User: The target is a GatB/YqeY domain-containing protein from Coriobacteriia: EVTAQIKRTLKQTNETLEMSEKVGNNAERTENLREQVAVLESLLPQQVSGDELVALVEKTIAELGATSKKDMGRVMGALTAATNGNFDKPAAAKEVGSRLS

The starting antibody Fv, numbered sequentially along each chain, is: VH: EVQLQESGPSLVKPSQTLSLTCSVTGDSITSDIWSWIRKFPGNKLEYMGYISRSGSTYYHPSLKSRISITRDTSKNQYYLQLNSVTTEDTATYYCARDDFEYWGQGTSVTVSS VL: DIVLTQSPATLSVTPGDSVSLSCRASQSVYKYLHWYQQKSHESPRLLIKYANERASGIPSRFSGSGSGTDFTLSINSVETEDFGMYFCQQQFEALDTFGGGTKLEIK

Predicted starting complex, target first:
């Protein structure tokens, strides 16, 4: 819930920043908006991605004994549980798909 | 060809342990993931948990303190144990392969003094 | 928990009608949404897996669509054997959840 509010505020702030950059008539306001974006981004949890994600996919497949594409949903569900939903889902789906052929 | 059949008591007293067996034929229980699901009066379905091919388990968070899912691969059976039952555990209990293509017929369990 | 909201709660139709049943998820479940039929005193029967793939042996009058949060089960030309309960289920996170069901009944 707090994370969702932060994401909504971040989206709105980025939209305002984009417009302020286009107009270009108030450099101080534009810089203050950039600083606000950086603070909001620092409050969000880091997404599981890259090599960390690959390792987690391997661990999850082994723990489930997953062997084929029919297990895809259960592997994705276990990744969601392990990361509280905060992972690179397209990359995970690709990595899992390549291993469960 | 794959068939699942639940067995166990139909009546359990409050505070006791509910123990159910799922007998599987036509498939090895080590070749797939196997689940327990229950249906409450009023048509509410609740996923209770699974046992994986490797024997690792997952349990519904609200049940985690009192549920156990185990198996006996030599009998090709897996089991549900639910401790400290209350009347709110009254339901029809189903075993199913976790792709949900095959389900048992269901067993009705009433928790009552 | 991911909440699945099914609507309507009840559909009253005449055989031959075409119907659509809705399932809305509280957050994206991508395509990991399945549909089941359950008749009185029977076990659930898998109809549609992964939003739009018919399960083995399911007649072509059943189809599924949607992704993310909005999903639809369609039945073209309802037959008398189709009356019963319909449930959606998500398998996106470790805890599966089911919708509250839609009852399809004869008008």

Reply: Every structure and every effect on binding described here is a computational prediction, not a measurement.

User: Tell me whether heavy D98T and F100Y with light Y32R leave the antibody binding better or worse than the start.

Reply: Worse, by prediction, so the start remains the incumbent. Heavy Asp98 forms a salt bridge with target Arg74, heavy Phe100 grazes that arginine, and light Tyr32 rests against target Met72. The candidate replaces all three and has no reliably modelled placement, so no single change can be blamed.

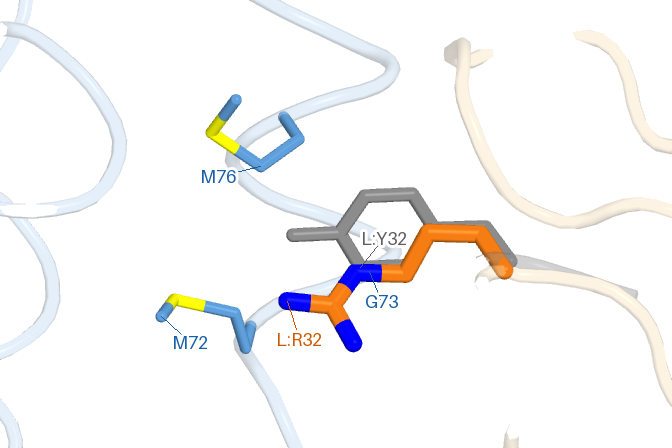
Light Y32R is overlaid on the earlier pose, with the old side chain gray, the new one orange, and target Met72, Gly73 and Met76 blue. Throughout, dashed lines are the polar contacts of just the one model drawn; only those that persist from model to model count as bonds in the text.

User: If we make heavy I33N, do we lose affinity?

Reply: No, predicted affinity rises, and this becomes the incumbent. Heavy Ile33 lies against target Arg74, whereas Asn33 hydrogen-bonds to target Asp71, so a polar amide may suit this charged patch better. Elsewhere, light Tyr30 and Phe92 gain packing with target Ala93, and Phe92 with target Met72, while heavy Tyr50 and Ser52 leave target Leu64.

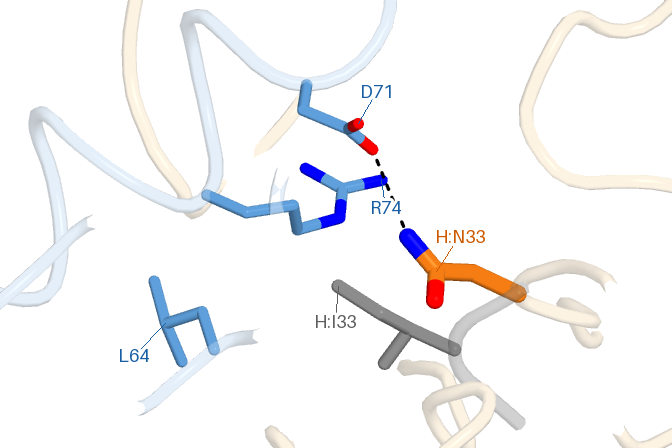
Heavy I33N is shown with target Leu64, Asp71 and Arg74.

User: Does light E53Y confer improved recognition of the target?

Reply: No, predicted recognition worsens sharply, and the incumbent stays. Light Glu53 forms a salt bridge with target Lys69, which neutral tyrosine cannot do. Losing that pairing is a likely cause, though the candidate's own contacts are too uncertain to describe.

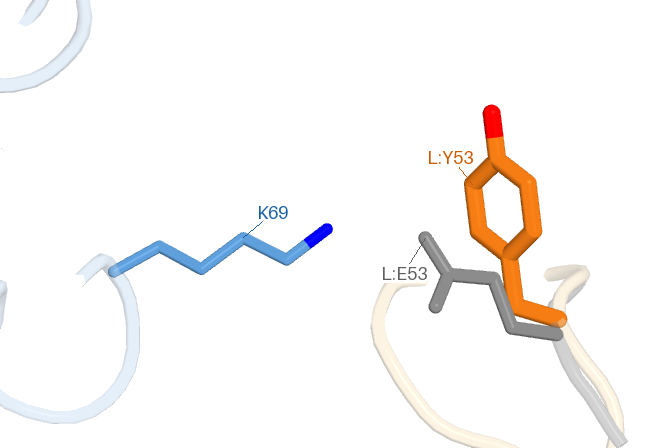
Light E53Y is overlaid on the earlier pose beside target Lys69.

User: Is binding better or worse with heavy D98S and light A94Q?

Reply: Better, as computed, and both carry forward. Light Ala94 makes backbone hydrogen bonds to target Gly73 and Arg74; the longer Gln94 lies against target Gly77, where the lack of a side chain leaves room. Heavy Ser98 has no lasting contact, and target Arg74 loses its salt bridges to heavy Asp98 and light Asp96. With these losses, the contacts do not readily explain the gain.

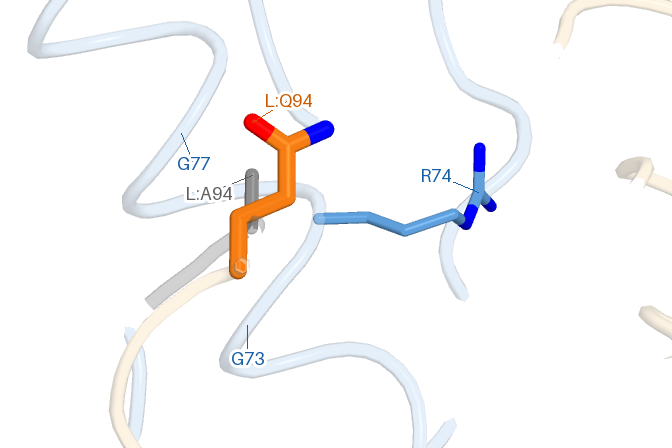
Light A94Q is shown with target Gly73, Arg74 and Gly77.

User: If we make heavy Y50A with light Y32L and E53Q, do we lose affinity?

Reply: Yes, expected affinity falls steeply, so none is kept. Heavy Tyr50 leans on target Arg74, light Tyr32 on target Met72, and light Glu53 pairs with target Lys69. The candidate has no dependable bound structure, plausibly because it gives up two aromatic rings and a complementary charge together.

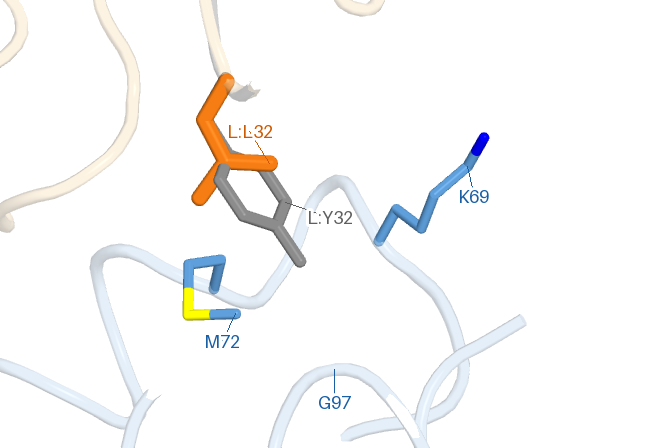
Light Y32L is overlaid on the earlier pose near target Lys69, Met72 and Gly97.

User: Does light K31E improve recognition?

Reply: Yes, modelled recognition improves, making this the incumbent. Light Lys31 has no steady partner, but Glu31 forms a salt bridge with target Lys69, and light Tyr32 now packs against that lysine too. Reversing the charge probably helps by putting an acid within reach of a basic residue.

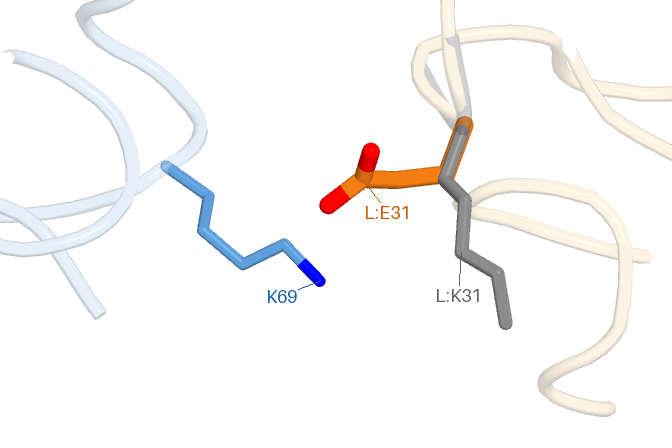
Light K31E is shown with target Lys69.

User: Tell me whether heavy N33L with light Y30V and Y32G binds better or worse than the incumbent.

Reply: Far worse, the prediction says, and the candidate is dropped. In the incumbent, heavy Asn33 only brushes target Arg74, light Tyr30 covers target Ala93, and light Tyr32 contacts target Lys69 and Met72. Valine and glycine offer much less surface than tyrosine, which may matter, but no trustworthy placement emerges and the changes cannot be separated.

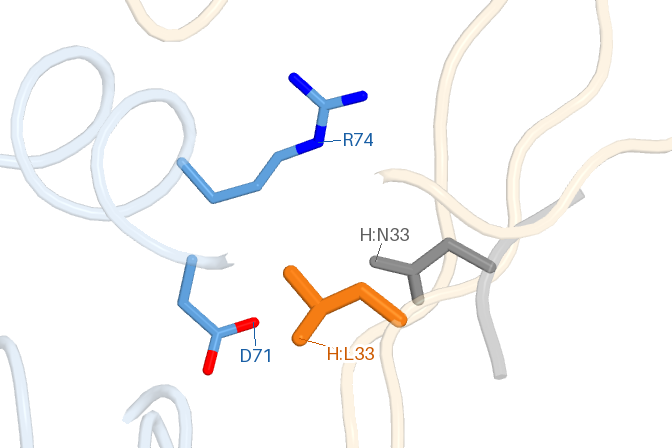
Heavy N33L is shown with target Asp71 and Arg74.

User: Do heavy Y50R and light Y30N cost us affinity?

Reply: Yes, predicted affinity drops greatly, so both tyrosines stay. Heavy Tyr50 packs against target Arg74 and light Tyr30 against target Ala93. An arginine could repel Arg74, and asparagine offers Ala93 little nonpolar surface, but these are inferences, since the candidate's position is unresolved.

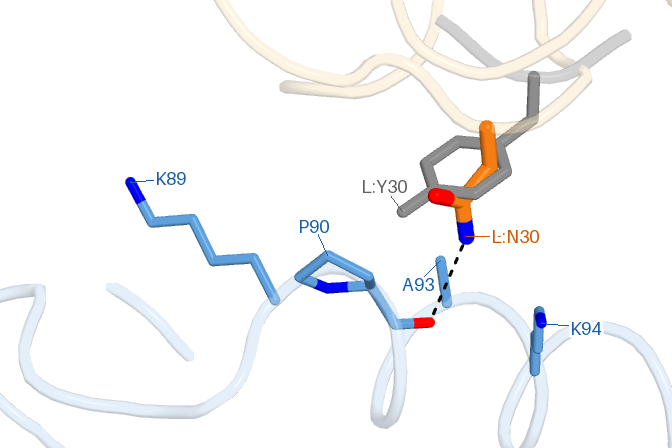
Light Y30N is shown with target Lys89, Pro90, Ala93 and Lys94.

User: Do light Y30R and Y32E confer improved recognition?

Reply: No, computed recognition is much worse, and the incumbent holds. Charged side chains replace the rings that touch target Ala93, Lys69 and Met72, and no credible complex results. Light Glu32 might in principle pair with target Lys69, but it seems a poor neighbour for nonpolar Met72.

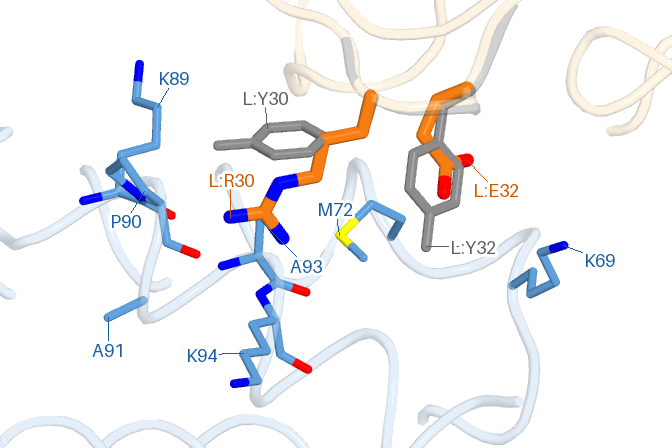
Light Y32E and Y30R are overlaid on the earlier pose near target Lys69, Met72, Lys89 and Ala93.

User: Does light E31M leave binding better or worse?

Reply: Far worse in the prediction, so light Glu31 stays. Methionine cannot keep the salt bridge with target Lys69, and the candidate cannot be placed with confidence. The lost charge may contribute, but it does not explain the size of the drop, since earlier designs with light Lys31 dock without that bridge.

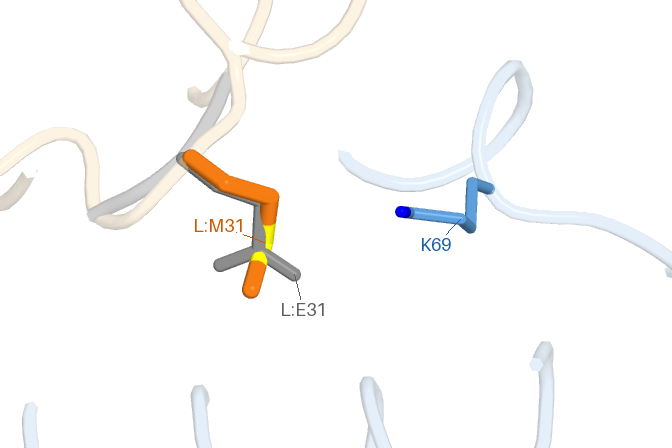
Light E31M is overlaid on the earlier pose beside target Lys69.

User: If we make heavy S52D with light N52D and E93T, do we lose affinity?

Reply: No, we are predicted to gain it, and all three join the incumbent. Heavy Ser52 has no stable contact, whereas heavy Asp52 packs against target Arg74 and forms a salt bridge with it. Light position 52 has no steady partner before or after. Light Glu93 gives up a salt bridge with target Lys89, and Thr93 merely skims target Gly73. The new Arg74 pairing is a plausible contributor, though no candidate isolates it.

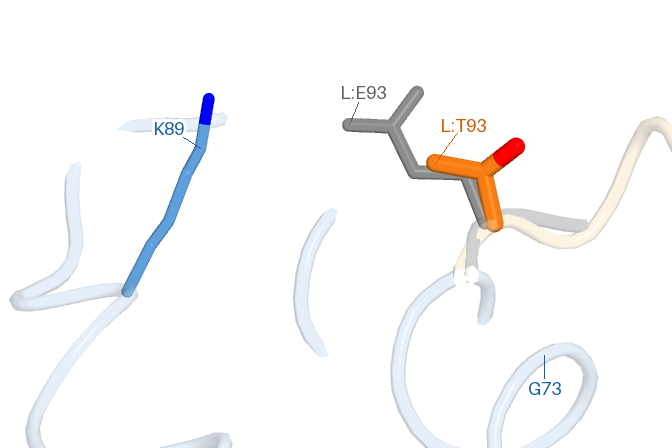
Light E93T is shown with target Gly73 and Lys89.

User: Does light Y30R alone improve recognition?

Reply: No, predicted recognition worsens, and light Tyr30 is retained. Arginine still lies against target Ala93, and heavy Arg53 gains a hydrogen bond to the backbone of target Gly65, so the contacts alone do not explain the decline. A flat ring may cover Ala93 better, or nearby target lysines may disfavor another positive charge.

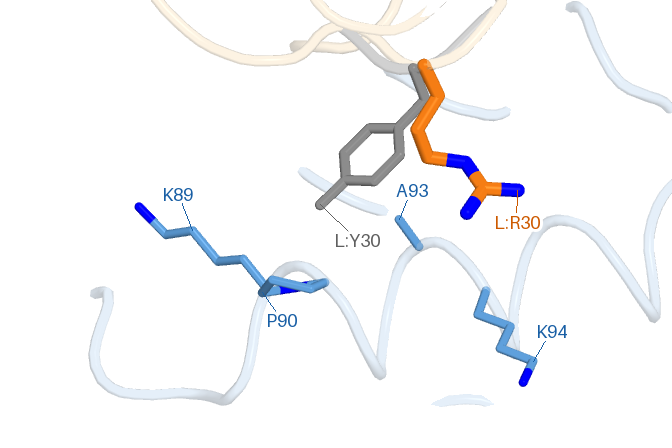
Light Y30R is shown with target Lys89, Pro90, Ala93 and Lys94.

User: Tell me whether heavy R53S with light E31F and T93E makes binding better or worse.

Reply: Much worse, as modelled, so the incumbent stands. Heavy Arg53 forms a salt bridge with target Asp71, despite sitting near positive Lys70 and Arg74. Light Glu31 now only grazes target Lys69, as light Thr93 does target Gly73. Losing the Asp71 pairing or the acid near Lys69 could matter, but without a reliable pose the cause stays open.

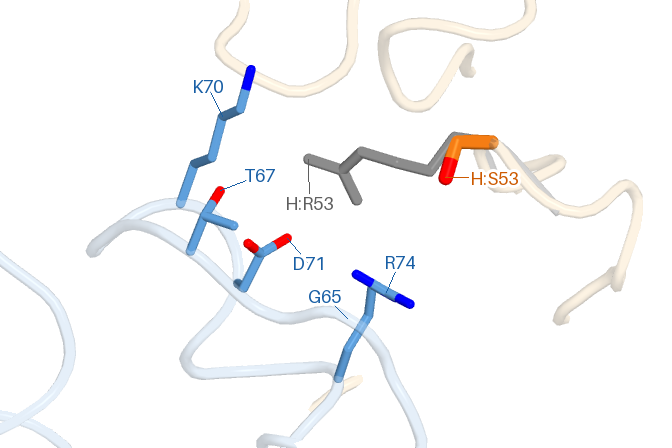
Heavy R53S is overlaid on the earlier pose near target Gly65, Thr67, Lys70, Asp71 and Arg74.

User: If we make heavy D32Y with light Y30L and Q94H, does affinity fall?

Reply: Yes, computed affinity falls a long way, and none carries forward. Heavy Asp32 pairs with target Lys70, light Tyr30 covers target Ala93, and light Gln94 touches target Gly77 while making a backbone-to-backbone hydrogen bond with target Gly73. The new contacts are undetermined; lost charge and altered packing may both contribute.

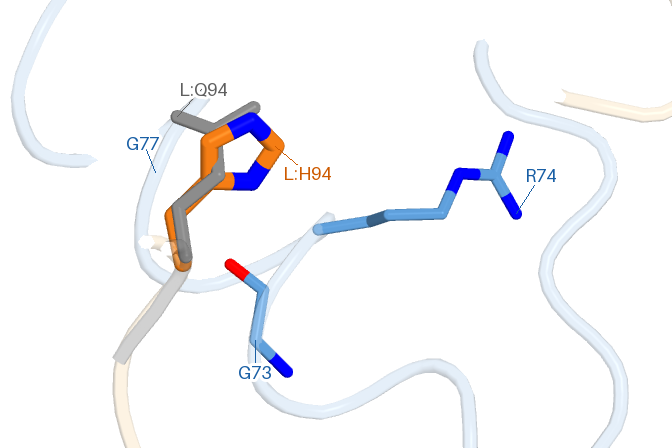
Light Q94H is overlaid on the earlier pose near target Gly73, Arg74 and Gly77.

User: Do heavy D32G and light Y50S confer improved recognition?

Reply: No, recognition is expected to be far worse, and the incumbent is unchanged. Glycine removes the acid that heavy Asp32 offers target Lys70. Light Tyr50 lies along target Lys69 and hydrogen-bonds to the backbone of Lys70, and serine is probably too short for either role. No convincing bound arrangement emerges to show which loss matters more.

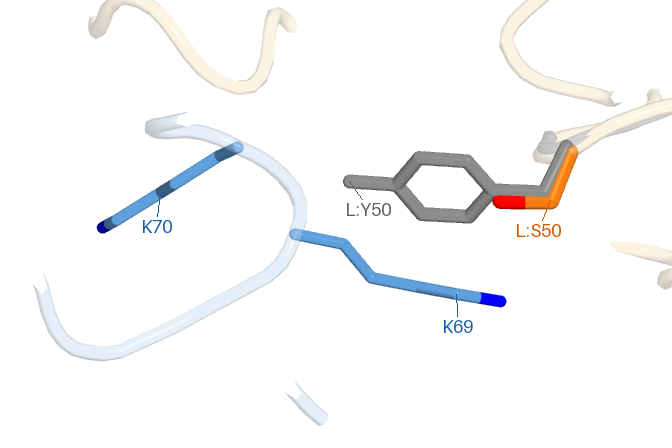
Light Y50S is overlaid on the earlier pose beside target Lys69 and Lys70.

User: Which design is best overall, and what does this target want from a binder?

Reply: The best carries heavy I33N, S52D and D98S with light K31E, N52D, E93T and A94Q. It is predicted to bind far better than the start, with a confidently modelled interface.

Its sequence is: VH: EVQLQESGPSLVKPSQTLSLTCSVTGDSITSDNWSWIRKFPGNKLEYMGYIDRSGSTYYHPSLKSRISITRDTSKNQYYLQLNSVTTEDTATYYCARSDFEYWGQGTSVTVSS VL: DIVLTQSPATLSVTPGDSVSLSCRASQSVYEYLHWYQQKSHESPRLLIKYADERASGIPSRFSGSGSGTDFTLSINSVETEDFGMYFCQQQFTQLDTFGGGTKLEIK

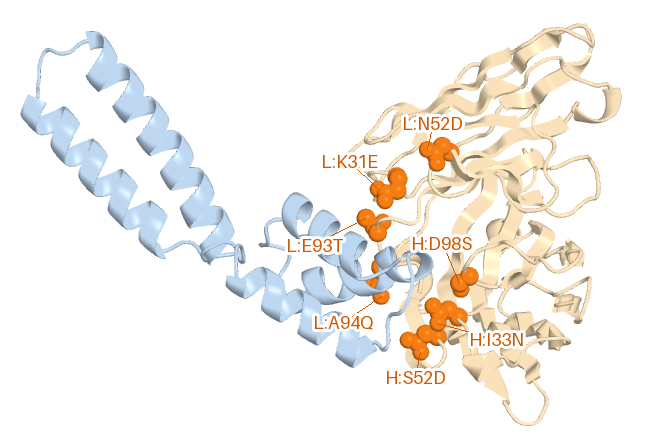
The final complex shows the target in pale blue and the antibody in pale orange, with side chains that differ from the start as orange spheres.

The predictions favor complementary charges around the target's helical stretch from Lys69 to Arg74. Acids at light 53 and 31 suit target Lys69, and single changes support both, although Glu31 makes only marginal contact in the final design. Heavy Asp32 pairs with target Lys70 and heavy Asp52 with target Arg74, while target Asp71 takes a hydrogen bond from heavy Asn33 and a salt bridge from heavy Arg53.

They also favor aromatic packing: heavy Tyr50 on target Arg74, light Tyr50 on target Lys69, light Tyr32 on target Lys69 and Met72, light Tyr30 on target Ala93, and light Phe92 on target Met72, Met76 and Ala93. Light Gln94 fits against target Gly73 and Gly77.

The predictions argue against neutralizing the acids near target Lys69, and against swapping the interface tyrosines for smaller or charged residues. Among those tyrosines, only light Tyr30 is changed on its own, so the case for the others rests on combined changes and modelled contacts.